The binder covered a largely helical surface of HNS binding protein, where hydrophobic side chains lay among charged ones, with loops at the edges. It was an antibody Fv whose starting contacts came from the heavy-chain loops and N-terminus. Every structure and binding outcome here was predicted, and none was measured.

Target: MAITKRFKVSFEMTVKVDSETEVMIQERILDLARSVRDGESVSAQDKELLVQALTHGADGVVAFAVKQGIRNEIREMGSEHHGEGIKFSPATIREVK

Starting Fv: VH: QVQLQQPGTDLVKPGASVKLSCKASGYFAFLGLIHWVKQRPGQGLEWIGNIYLSSGKKNQNEKFKNKATLTVDKSSSTAYMHLSSLTSEDSAVYYCAIRLRRFNYWGQGTTLTVSS VL: DIVMTQSQKFMSTSVGDRVSVTCKASQNVGNYVAWYQQKPGQSPKALIYSASNRYSGVPDRFTGSGSGTDFTLTISDVQSEDLTEYFCEQSYSLPPTFGGGTKLEIK

Modelled complex:
């Protein structure tokens, strides 16, 4: 009988956004809003990005970006270790106040 | 915080194809709208098209519709431009740039030389 | 396609002078004009957006003006590093198009 173990992993990270990146974020959201106003096709991911921006401002956009980045890295780790019997559940990510 | 990395040079033979890369680095780079611009000596700047890193949605100059194909790899925040059926007229510097109204940052460009 | 014309390919000036680079659009482009500086061997650097607004870090001596079809980049108190090439661009309609460029040279 094979040995199977499960672990729960937690850590904190800090993200700092410089002023140049804040401008890029603002401009991307304005461009996205224009696309919606003009009836252009918008992906599901970009729709959620706009919702986060409208609901929570820049803080919402940063949180969205962090969640997407971490999930993408976890997916890549799972792919790299598939043959080793290592599996990851979807990451649970919560802003710490 | 966002940076664009392009290979400095690429040398290819006539008739071949090439795939030029533009890697956007930085945690928020996926928000970028990548524009591609061609510059030949004495010909000035020509807009080829743009592509959103987050979605792959693109617009392309009709002049380049049968020459250039724009794609993205979302997981690596890398934009690609595939150039086909290369001729000496394709020898140029190819820039990628993140261009939004108040944010306008250009990569260093890739010098493509098409020579036998 | 909208044609952006920079009628003077070369302009002579001296350090400390005021020089104006002009750009004419083949149709009304509103204020959707940008200006770029390009030094030899370097990528373009954006100076002006929306005809008259400076990008962050661009010196106050660079001033954009105009709307509709006639646009001007004015450089007051020209510095030696300003003696290079300048391009206008319209982004009113696809495809965006660039002017042919104006090279500032020492008199």
């Amino acid at each position: 009988m094979a040995i199977t173990k499960r672990f729960k992993v937690s850590f904190e990270m800090t993200v700092k956004v410089d002023s140049e990146t804040e401008v890029m974020i603002q401009e991307r959201i304005l461009d996205l809003a224009r696309s919606v106003r003009d009836g252009e096709s918008v992906s599901a991911q970009d729709k959620e990005l706009l919702v986060q921006a409208l609901t929570h401002g820049a803080d919402g956009v940063v949180a969205f970006a962090v969640k997407q980045g971490i999930r993408n890295e976890i997916r890549e780790m799972g792919s790299e270790h598939h043959g080793e019997g290592i599996k990851f559940s979807p990451a649970t990510i919560r802003e710490v106040k | 915080q966002v940076q664009l990395q392009q290979p400095g040079t690429d040398l290819v033979k006539p008739g071949a194809s090439v795939k030029l890369s533009c890697k956007a680095s930085g945690y928020f780079a996926f928000l970028g709208l990548i524009h591609w611009v061609k510059q030949r000596p004495g010909q000035g700047l020509e807009w080829i098209g743009n592509i959103y890193l987050s979605s792959g949605k693109k617009n392309q100059n009709e002049k380049f519709k049968n020459k250039a194909t724009l794609t993205v790899d979302k997981s690596s925040s890398t934009a690609y431009m595939h150039l086909s059926s290369l001729t000496s007229e394709d020898s140029a510097v190819y820039y990628c740039a993140i261009r939004l109204r108040r944010f306008n940052y250009w990569g260093q460009g890739t010098t493509l030389t098409v020579s036998s | 396609d909208i044609v952006m014309t920079q009628s003077q390919k070369f302009m002579s000036t001296s350090v400390g002078d005021r020089v104006s680079v002009t750009c004419k659009a083949s149709q009304n482009v509103g204020n959707y004009v940008a200006w770029y500086q390009q030094k030899p061997g370097q990528s373009p650097k954006a100076l002006i957006y929306s005809a008259s607004n400076r990008y962050s870090g661009v010196p106050d001596r660079f001033t954009g003006s105009g709307s509709g079809t006639d646009f001007t980049l004015t450089i007051s108190d020209v510095q030696s590093e300003d003696l290079t090439e300048y391009f206008c661009e319209q982004s009113y309609s696809l495809p965006p198009t660039f002017g042919g460029g104006t090279k500032l040279e020492i008199k």

Numbering runs sequentially along each chain, rather than following an antibody scheme. The starting Fv was the first running best.

Judged against it, heavy-chain Arg102→Tyr/Phe103→Leu diminished predicted binding. In CDR-H3, Arg102 had formed a salt bridge with target Glu27 and a hydrogen bond with Gln26, while Phe103 lay against target Glu20 and Met24. No reliable pose emerged, and either the lost charge or the lost ring could have been responsible.

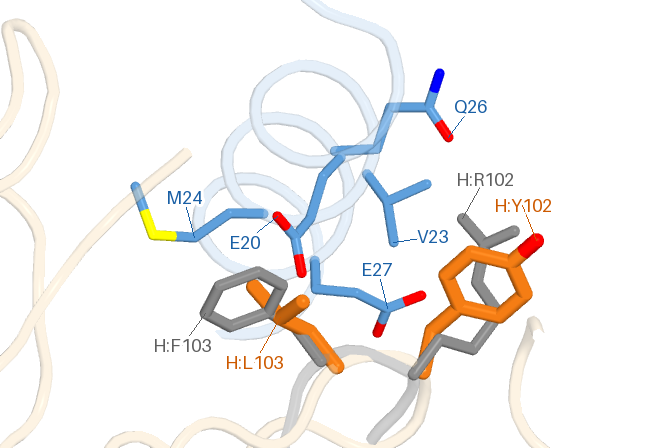
Arg102→Tyr/Phe103→Leu on the earlier pose near target Met24, Gln26 and Glu27, with old side chains gray, new ones orange and target residues blue. Only one of the repeated predictions is pictured each time, with dashes for its possible hydrogen bonds; the text follows the consensus of the predictions, so the two can differ.

Edited by heavy-chain Leu100→Ile/Phe103→Ile, the binder was expected to bind less strongly. Leu100 had rested on target Glu27 and Arg28, next to Phe103's patch. Isoleucine branches closer to the backbone and may have fitted either site awkwardly, though the pose was too uncertain to tell.

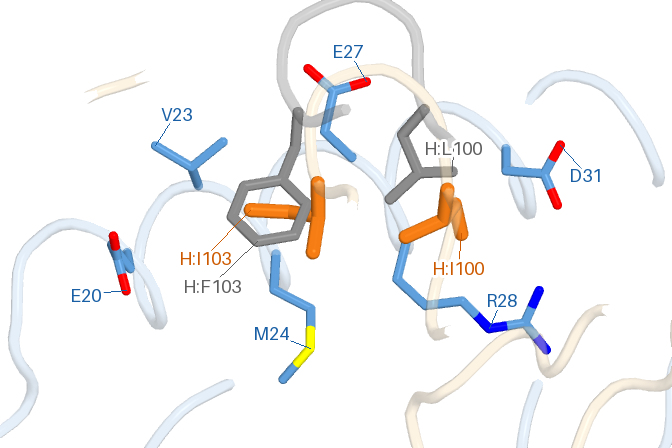
Leu100→Ile/Phe103→Ile beside target Glu20, Met24, Glu27 and Arg28.

With heavy-chain Leu31→Gly/Phe103→Glu introduced, the computed verdict was severe impairment. Leu31, in CDR-H1, had nestled among target Met24, Ile25, Arg28 and Leu49. Glycine removed that side chain, while glutamate brought a like charge toward target Glu20. Both plausibly hurt, and the complex could not be modelled with confidence.

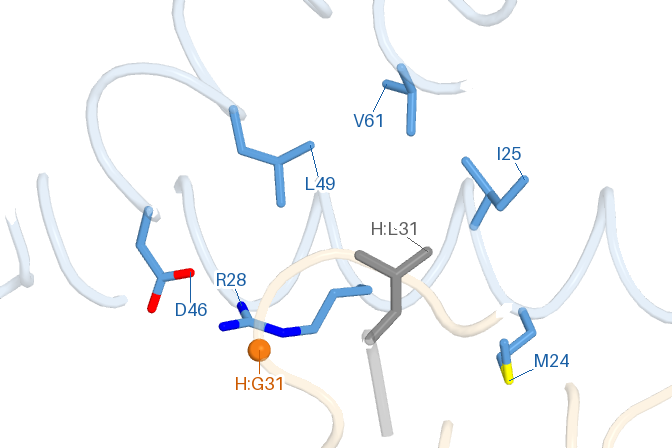
Leu31→Gly on the earlier pose, among target Met24, Ile25, Arg28 and Leu49.

For heavy-chain Ser55→Tyr, the predicted verdict was neutral. This CDR-H2 serine had only grazed target Ser43 and Asp46. Tyrosine leaned on both and on Val42, and hydrogen-bonded to the target's Ser41 backbone. The extra contacts brought no clear benefit, so serine stayed.

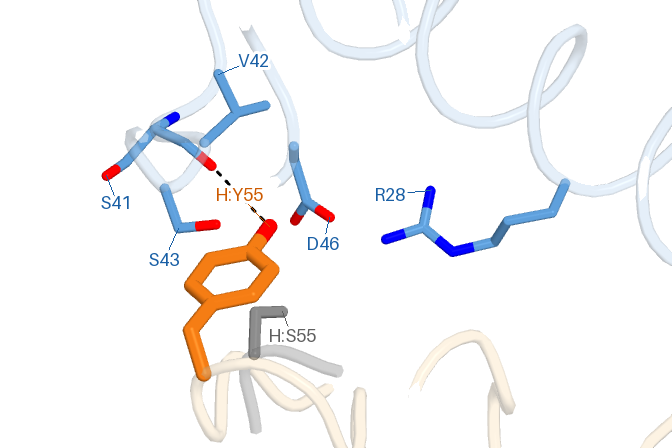
Ser55→Tyr beside target Ser41, Val42, Ser43 and Asp46.

Heavy-chain Tyr27→Arg/Phe103→Leu was a predicted loss for binding. Tyr27, in CDR-H1, had lain against target Met13 and Gly69, a nonpolar spot that might suit arginine poorly. But the ring at 103 went too, and no dependable pose was found.

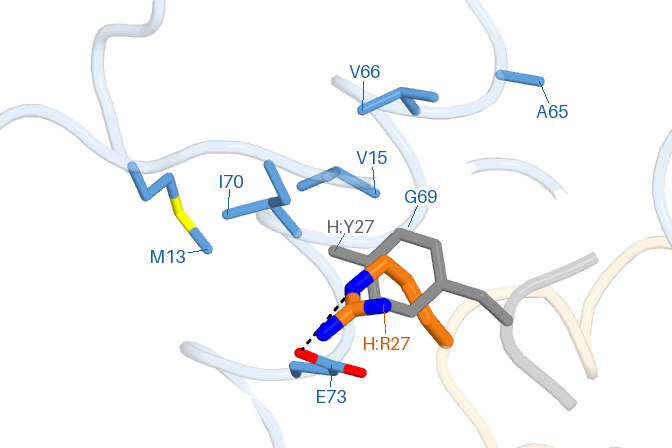
Tyr27→Arg near target Met13, Val15, Gly69 and Glu73.

Heavy-chain Phe103→Tyr, when placed in the running best, shifted predicted binding favorably and was carried forward. Tyrosine touched target Glu20 and Met24 just as phenylalanine had. Its hydroxyl may have suited this partly polar spot, but the contacts did not explain the gain.

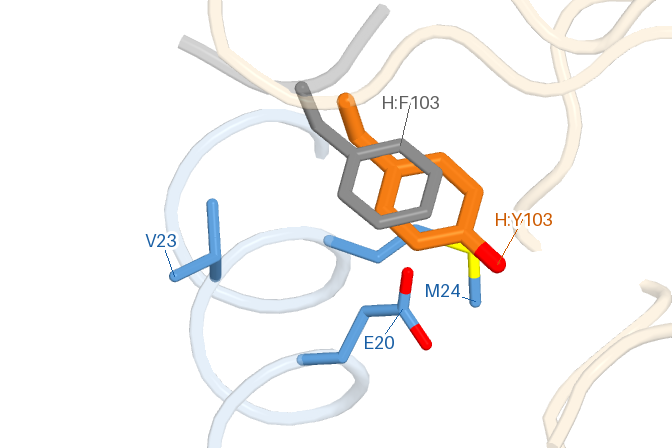
Phe103→Tyr beside target Glu20, Val23 and Met24.

Judged against this new running best, heavy-chain Ser54→Ala/Leu100→Val sharply diminished predicted binding. Alanine lacked the hydroxyl that let Ser54, in CDR-H2, hydrogen-bond with target Arg28 and Asp46, and valine had less reach toward Glu27 and Arg28. The resulting pose was unreliable.

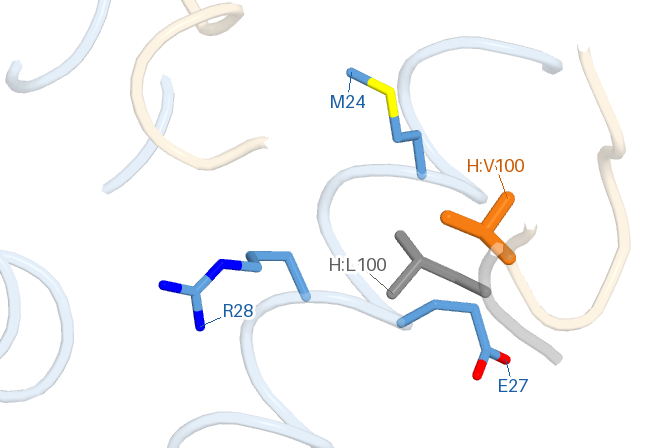
Leu100→Val on the earlier pose, near target Met24, Glu27 and Arg28.

Edited by heavy-chain Tyr27→Phe/Tyr103→Arg, the binder was expected to bind far less strongly. Tyr27, by then against target Gly69 and Ile70, lost only its hydroxyl, whereas position 103 traded its ring on target Met24 for a flexible, charged chain. The latter looked more disruptive, but there was no trustworthy pose to check.

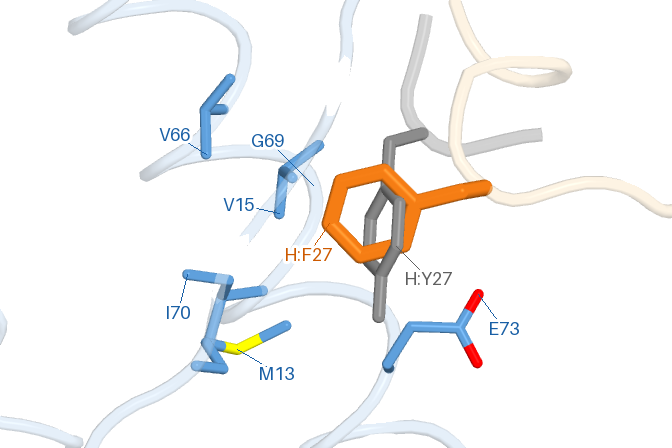
Tyr27→Phe near target Val15, Gly69 and Ile70.

With heavy-chain Ser54→Ala/Arg102→Ser introduced, the computed verdict was severe impairment. The mutations stripped the groups that had bonded to target Arg28 and Asp46 in one loop, and to Gln26 and Glu27 in the other. The model settled on no clear pose, perhaps because these polar links helped orient the Fv.

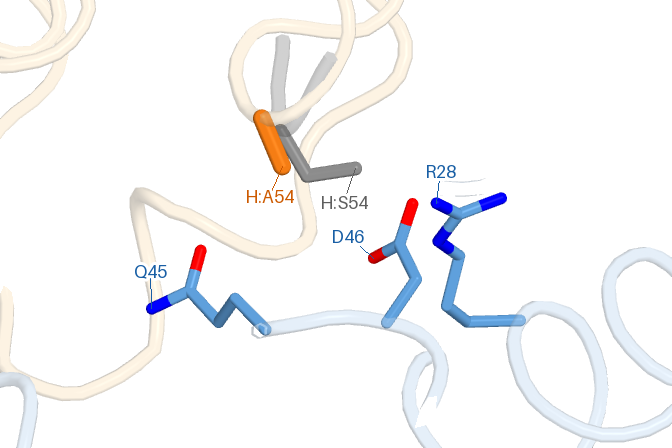
Ser54→Ala beside target Arg28, Gln45 and Asp46.

For heavy-chain Phe28→Tyr/Arg101→Phe, the predicted verdict was unfavorable. Phe28, in CDR-H1, had occupied a hydrophobic pocket lined by target residues including Val15, Val17, Ile25 and Ala65, where a hydroxyl could be costly to bury. Replacing Arg101 also removed its salt bridge to target Glu27. The placement of this design remained uncertain.

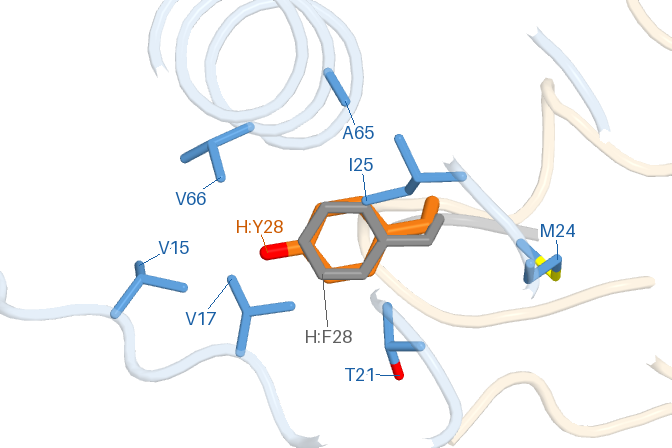
Phe28→Tyr among target Val15, Val17, Ile25 and Ala65.

Heavy-chain Leu31→Phe/Lys57→Tyr was a large predicted loss, with no convincing pose. Phenylalanine may have crowded leucine's niche between target Ile25, Arg28 and Leu49. In CDR-H2, tyrosine could not keep Lys57's salt bridge with target Glu40, although this design did not reveal whether that mattered.

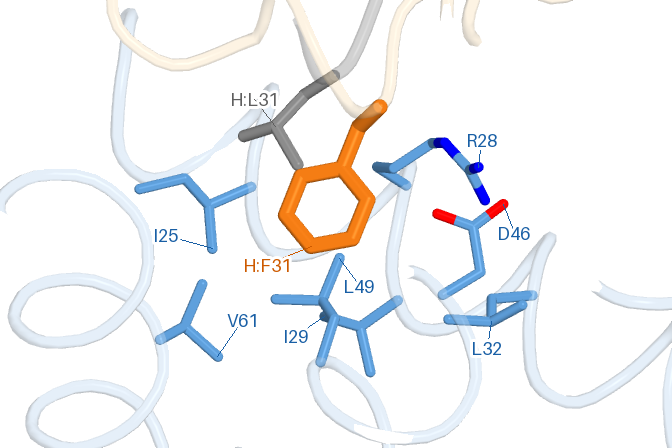
Leu31→Phe on the earlier pose, among target Ile25, Arg28 and Leu49.

Heavy-chain Tyr52→Phe/Ser55→Asp shifted predicted binding unfavorably. Tyr52, in CDR-H2, had rested on target Arg28 and hydrogen-bonded to Asp31, which phenylalanine's ring could not do. Aspartate at 55 may also have repelled target Asp46. Without a secure pose, both explanations stayed tentative.

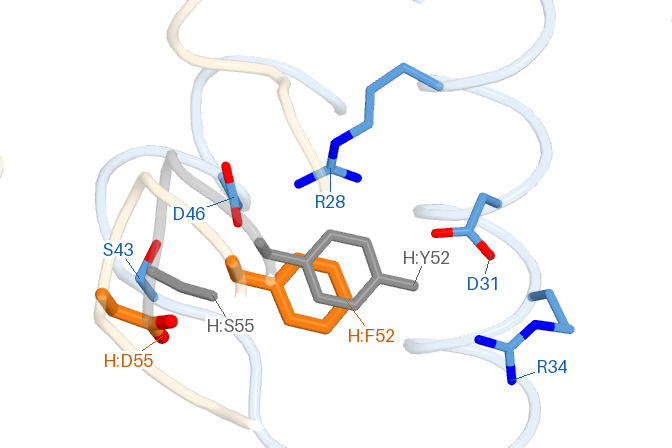
Tyr52→Phe/Ser55→Asp on the earlier pose, near target Arg28, Asp31 and Asp46.

Judged against the running best, heavy-chain Leu100→Ile alone greatly diminished predicted binding and left the pose in doubt. The two side chains are equal in size and similarly hydrophobic, so the fit against target Glu27 and Arg28, or the loop's own conformation, probably depended on leucine's shape.

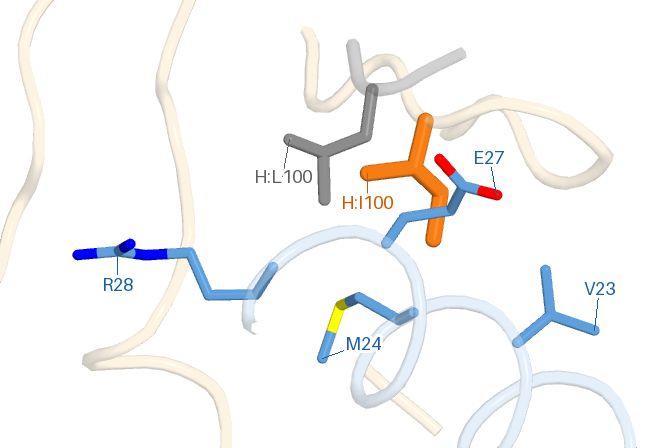
Leu100→Ile on the earlier pose, beside target Met24, Glu27 and Arg28.

Edited by heavy-chain Tyr27→Trp/Ser54→His, the binder was expected to bind less strongly. Both side chains grew, one beside target Gly69 and Ile70, the other where serine had bridged Arg28 and Asp46. Crowding was plausible at either site, but the modelled arrangement was unreliable.

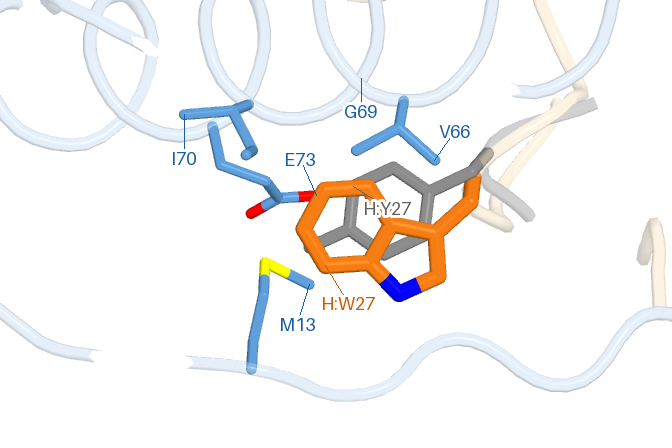
Tyr27→Trp near target Gly69, Ile70 and Glu73.

With heavy-chain Leu31→Asp introduced, the computed verdict was severe impairment, and no firm pose emerged. Although target Arg28 offered an opposite charge, leucine had also touched Met24, Ile25 and Leu49. This lone mutation suggested that the niche needed a hydrophobic occupant.

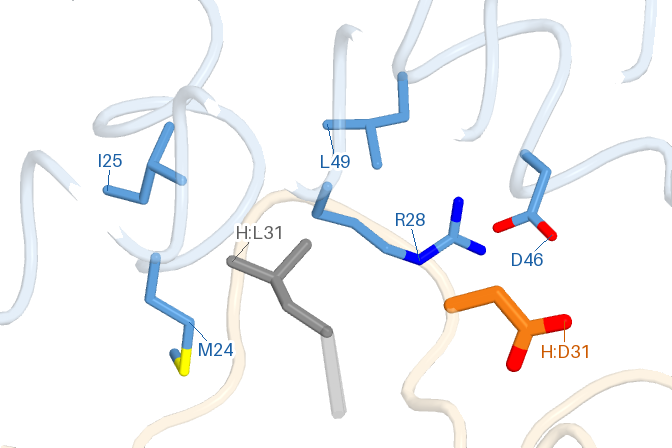
Leu31→Asp on the earlier pose, among target Met24, Ile25, Arg28 and Leu49.

For heavy-chain Phe30→Trp/Lys57→Phe, the predicted verdict was strongly favorable, and both mutations joined the running best. In CDR-H1, tryptophan kept phenylalanine's contacts with target Leu49, Phe64 and Ala65, reached Gln45 and Gln68, and hydrogen-bonded to the Ala65 backbone, as phenylalanine's ring could not. Phe57 exchanged the salt bridge for packing against target Glu40 and Ser41. Elsewhere, heavy-chain Lys23 paired with target Glu76, while heavy-chain Leu31 lost touch with target Ile25. Neither mutation could claim the gain alone.

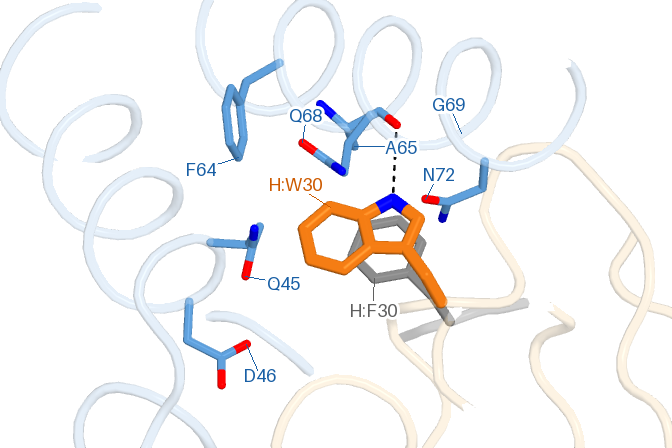
Phe30→Trp beside target Gln45, Phe64, Ala65 and Gln68.

Heavy-chain Ser54→Gly/Phe57→Met was a large predicted loss. Glycine gave up serine's hydrogen bonds to target Arg28, Asp46 and Ser43 and merely brushed Gln45. Methionine lay on target Ser41 and Val42, leaving Glu40. Heavy-chain Tyr52 also lost its packing on target Asp31 and its hydrogen bond to Arg34, suggesting that CDR-H2 had loosened more widely.

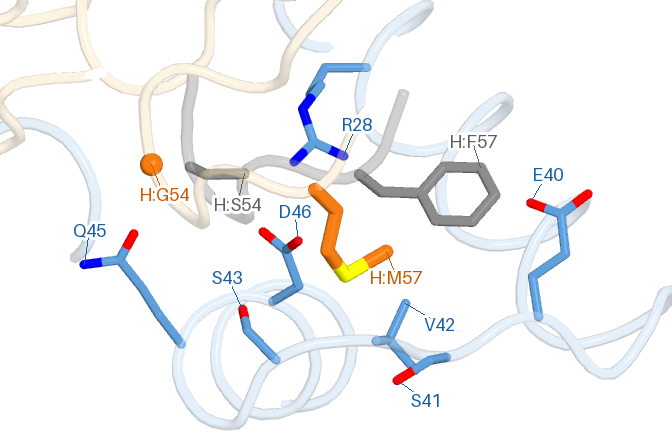
Ser54→Gly/Phe57→Met near target Arg28, Glu40, Ser41, Val42 and Asp46.

Heavy-chain Tyr27→Leu/Arg99→Leu, when placed in the running best, shifted predicted binding favorably and was kept. Tyrosine had been touching target Met13, Val15, Ile70 and Glu73, whereas leucine settled against Val15, Gly69 and Ile70, a nonpolar patch that may have suited it. Position 99, in CDR-H3, made no lasting target contact before or after, so any contribution from it was probably indirect.

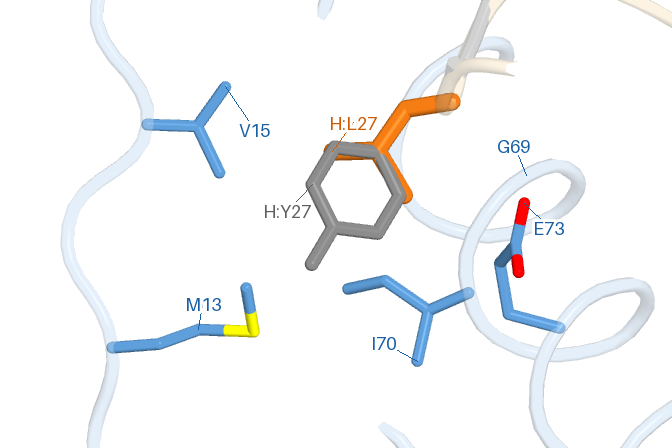
Tyr27→Leu near target Val15, Gly69 and Ile70.

That design was the overall best, with a confidently modelled interface and far better predicted binding than the start. It carried heavy-chain Tyr27→Leu/Phe30→Trp/Lys57→Phe/Arg99→Leu/Phe103→Tyr and an unchanged light-chain sequence.

Final Fv: VH: QVQLQQPGTDLVKPGASVKLSCKASGLFAWLGLIHWVKQRPGQGLEWIGNIYLSSGFKNQNEKFKNKATLTVDKSSSTAYMHLSSLTSEDSAVYYCAILLRRYNYWGQGTTLTVSS VL: DIVMTQSQKFMSTSVGDRVSVTCKASQNVGNYVAWYQQKPGQSPKALIYSASNRYSGVPDRFTGSGSGTDFTLTISDVQSEDLTEYFCEQSYSLPPTFGGGTKLEIK

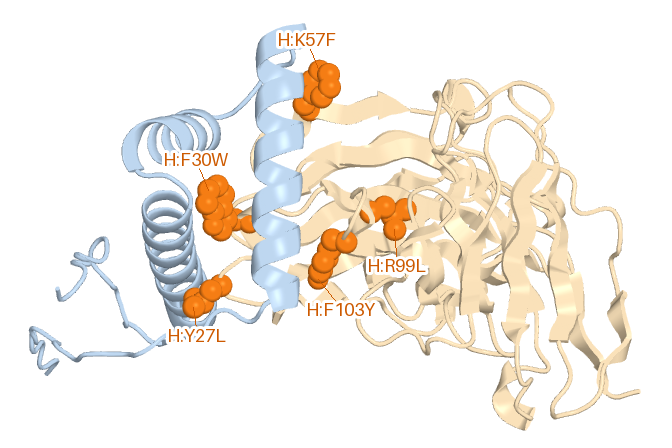
The final complex, with the target pale blue, the binder pale orange and side chains that differ from the start as orange spheres.

For this target, the predictions favored a hydrophobic CDR-H1: heavy-chain Leu27 by target Val15 and Ile70, Phe28 in the neighboring pocket, Trp30 over target Phe64 and Ala65, and Leu31 against target Met24 and Arg28. In CDR-H2, they favored hydrogen-bonding side chains at 52 and 54 for target Asp31, Arg28 and Asp46, with phenylalanine at 57. In CDR-H3, they favored leucine at 100, arginine at 102 facing target Glu27, and tyrosine at 103 on target Met24.

The clearest things to avoid, each tested alone, were aspartate at heavy-chain 31 and isoleucine at 100. Designs that replaced Ser54 or Arg102, or removed the ring at 103, also consistently fared worse in the predictions, though always with a second mutation that could have shared the blame.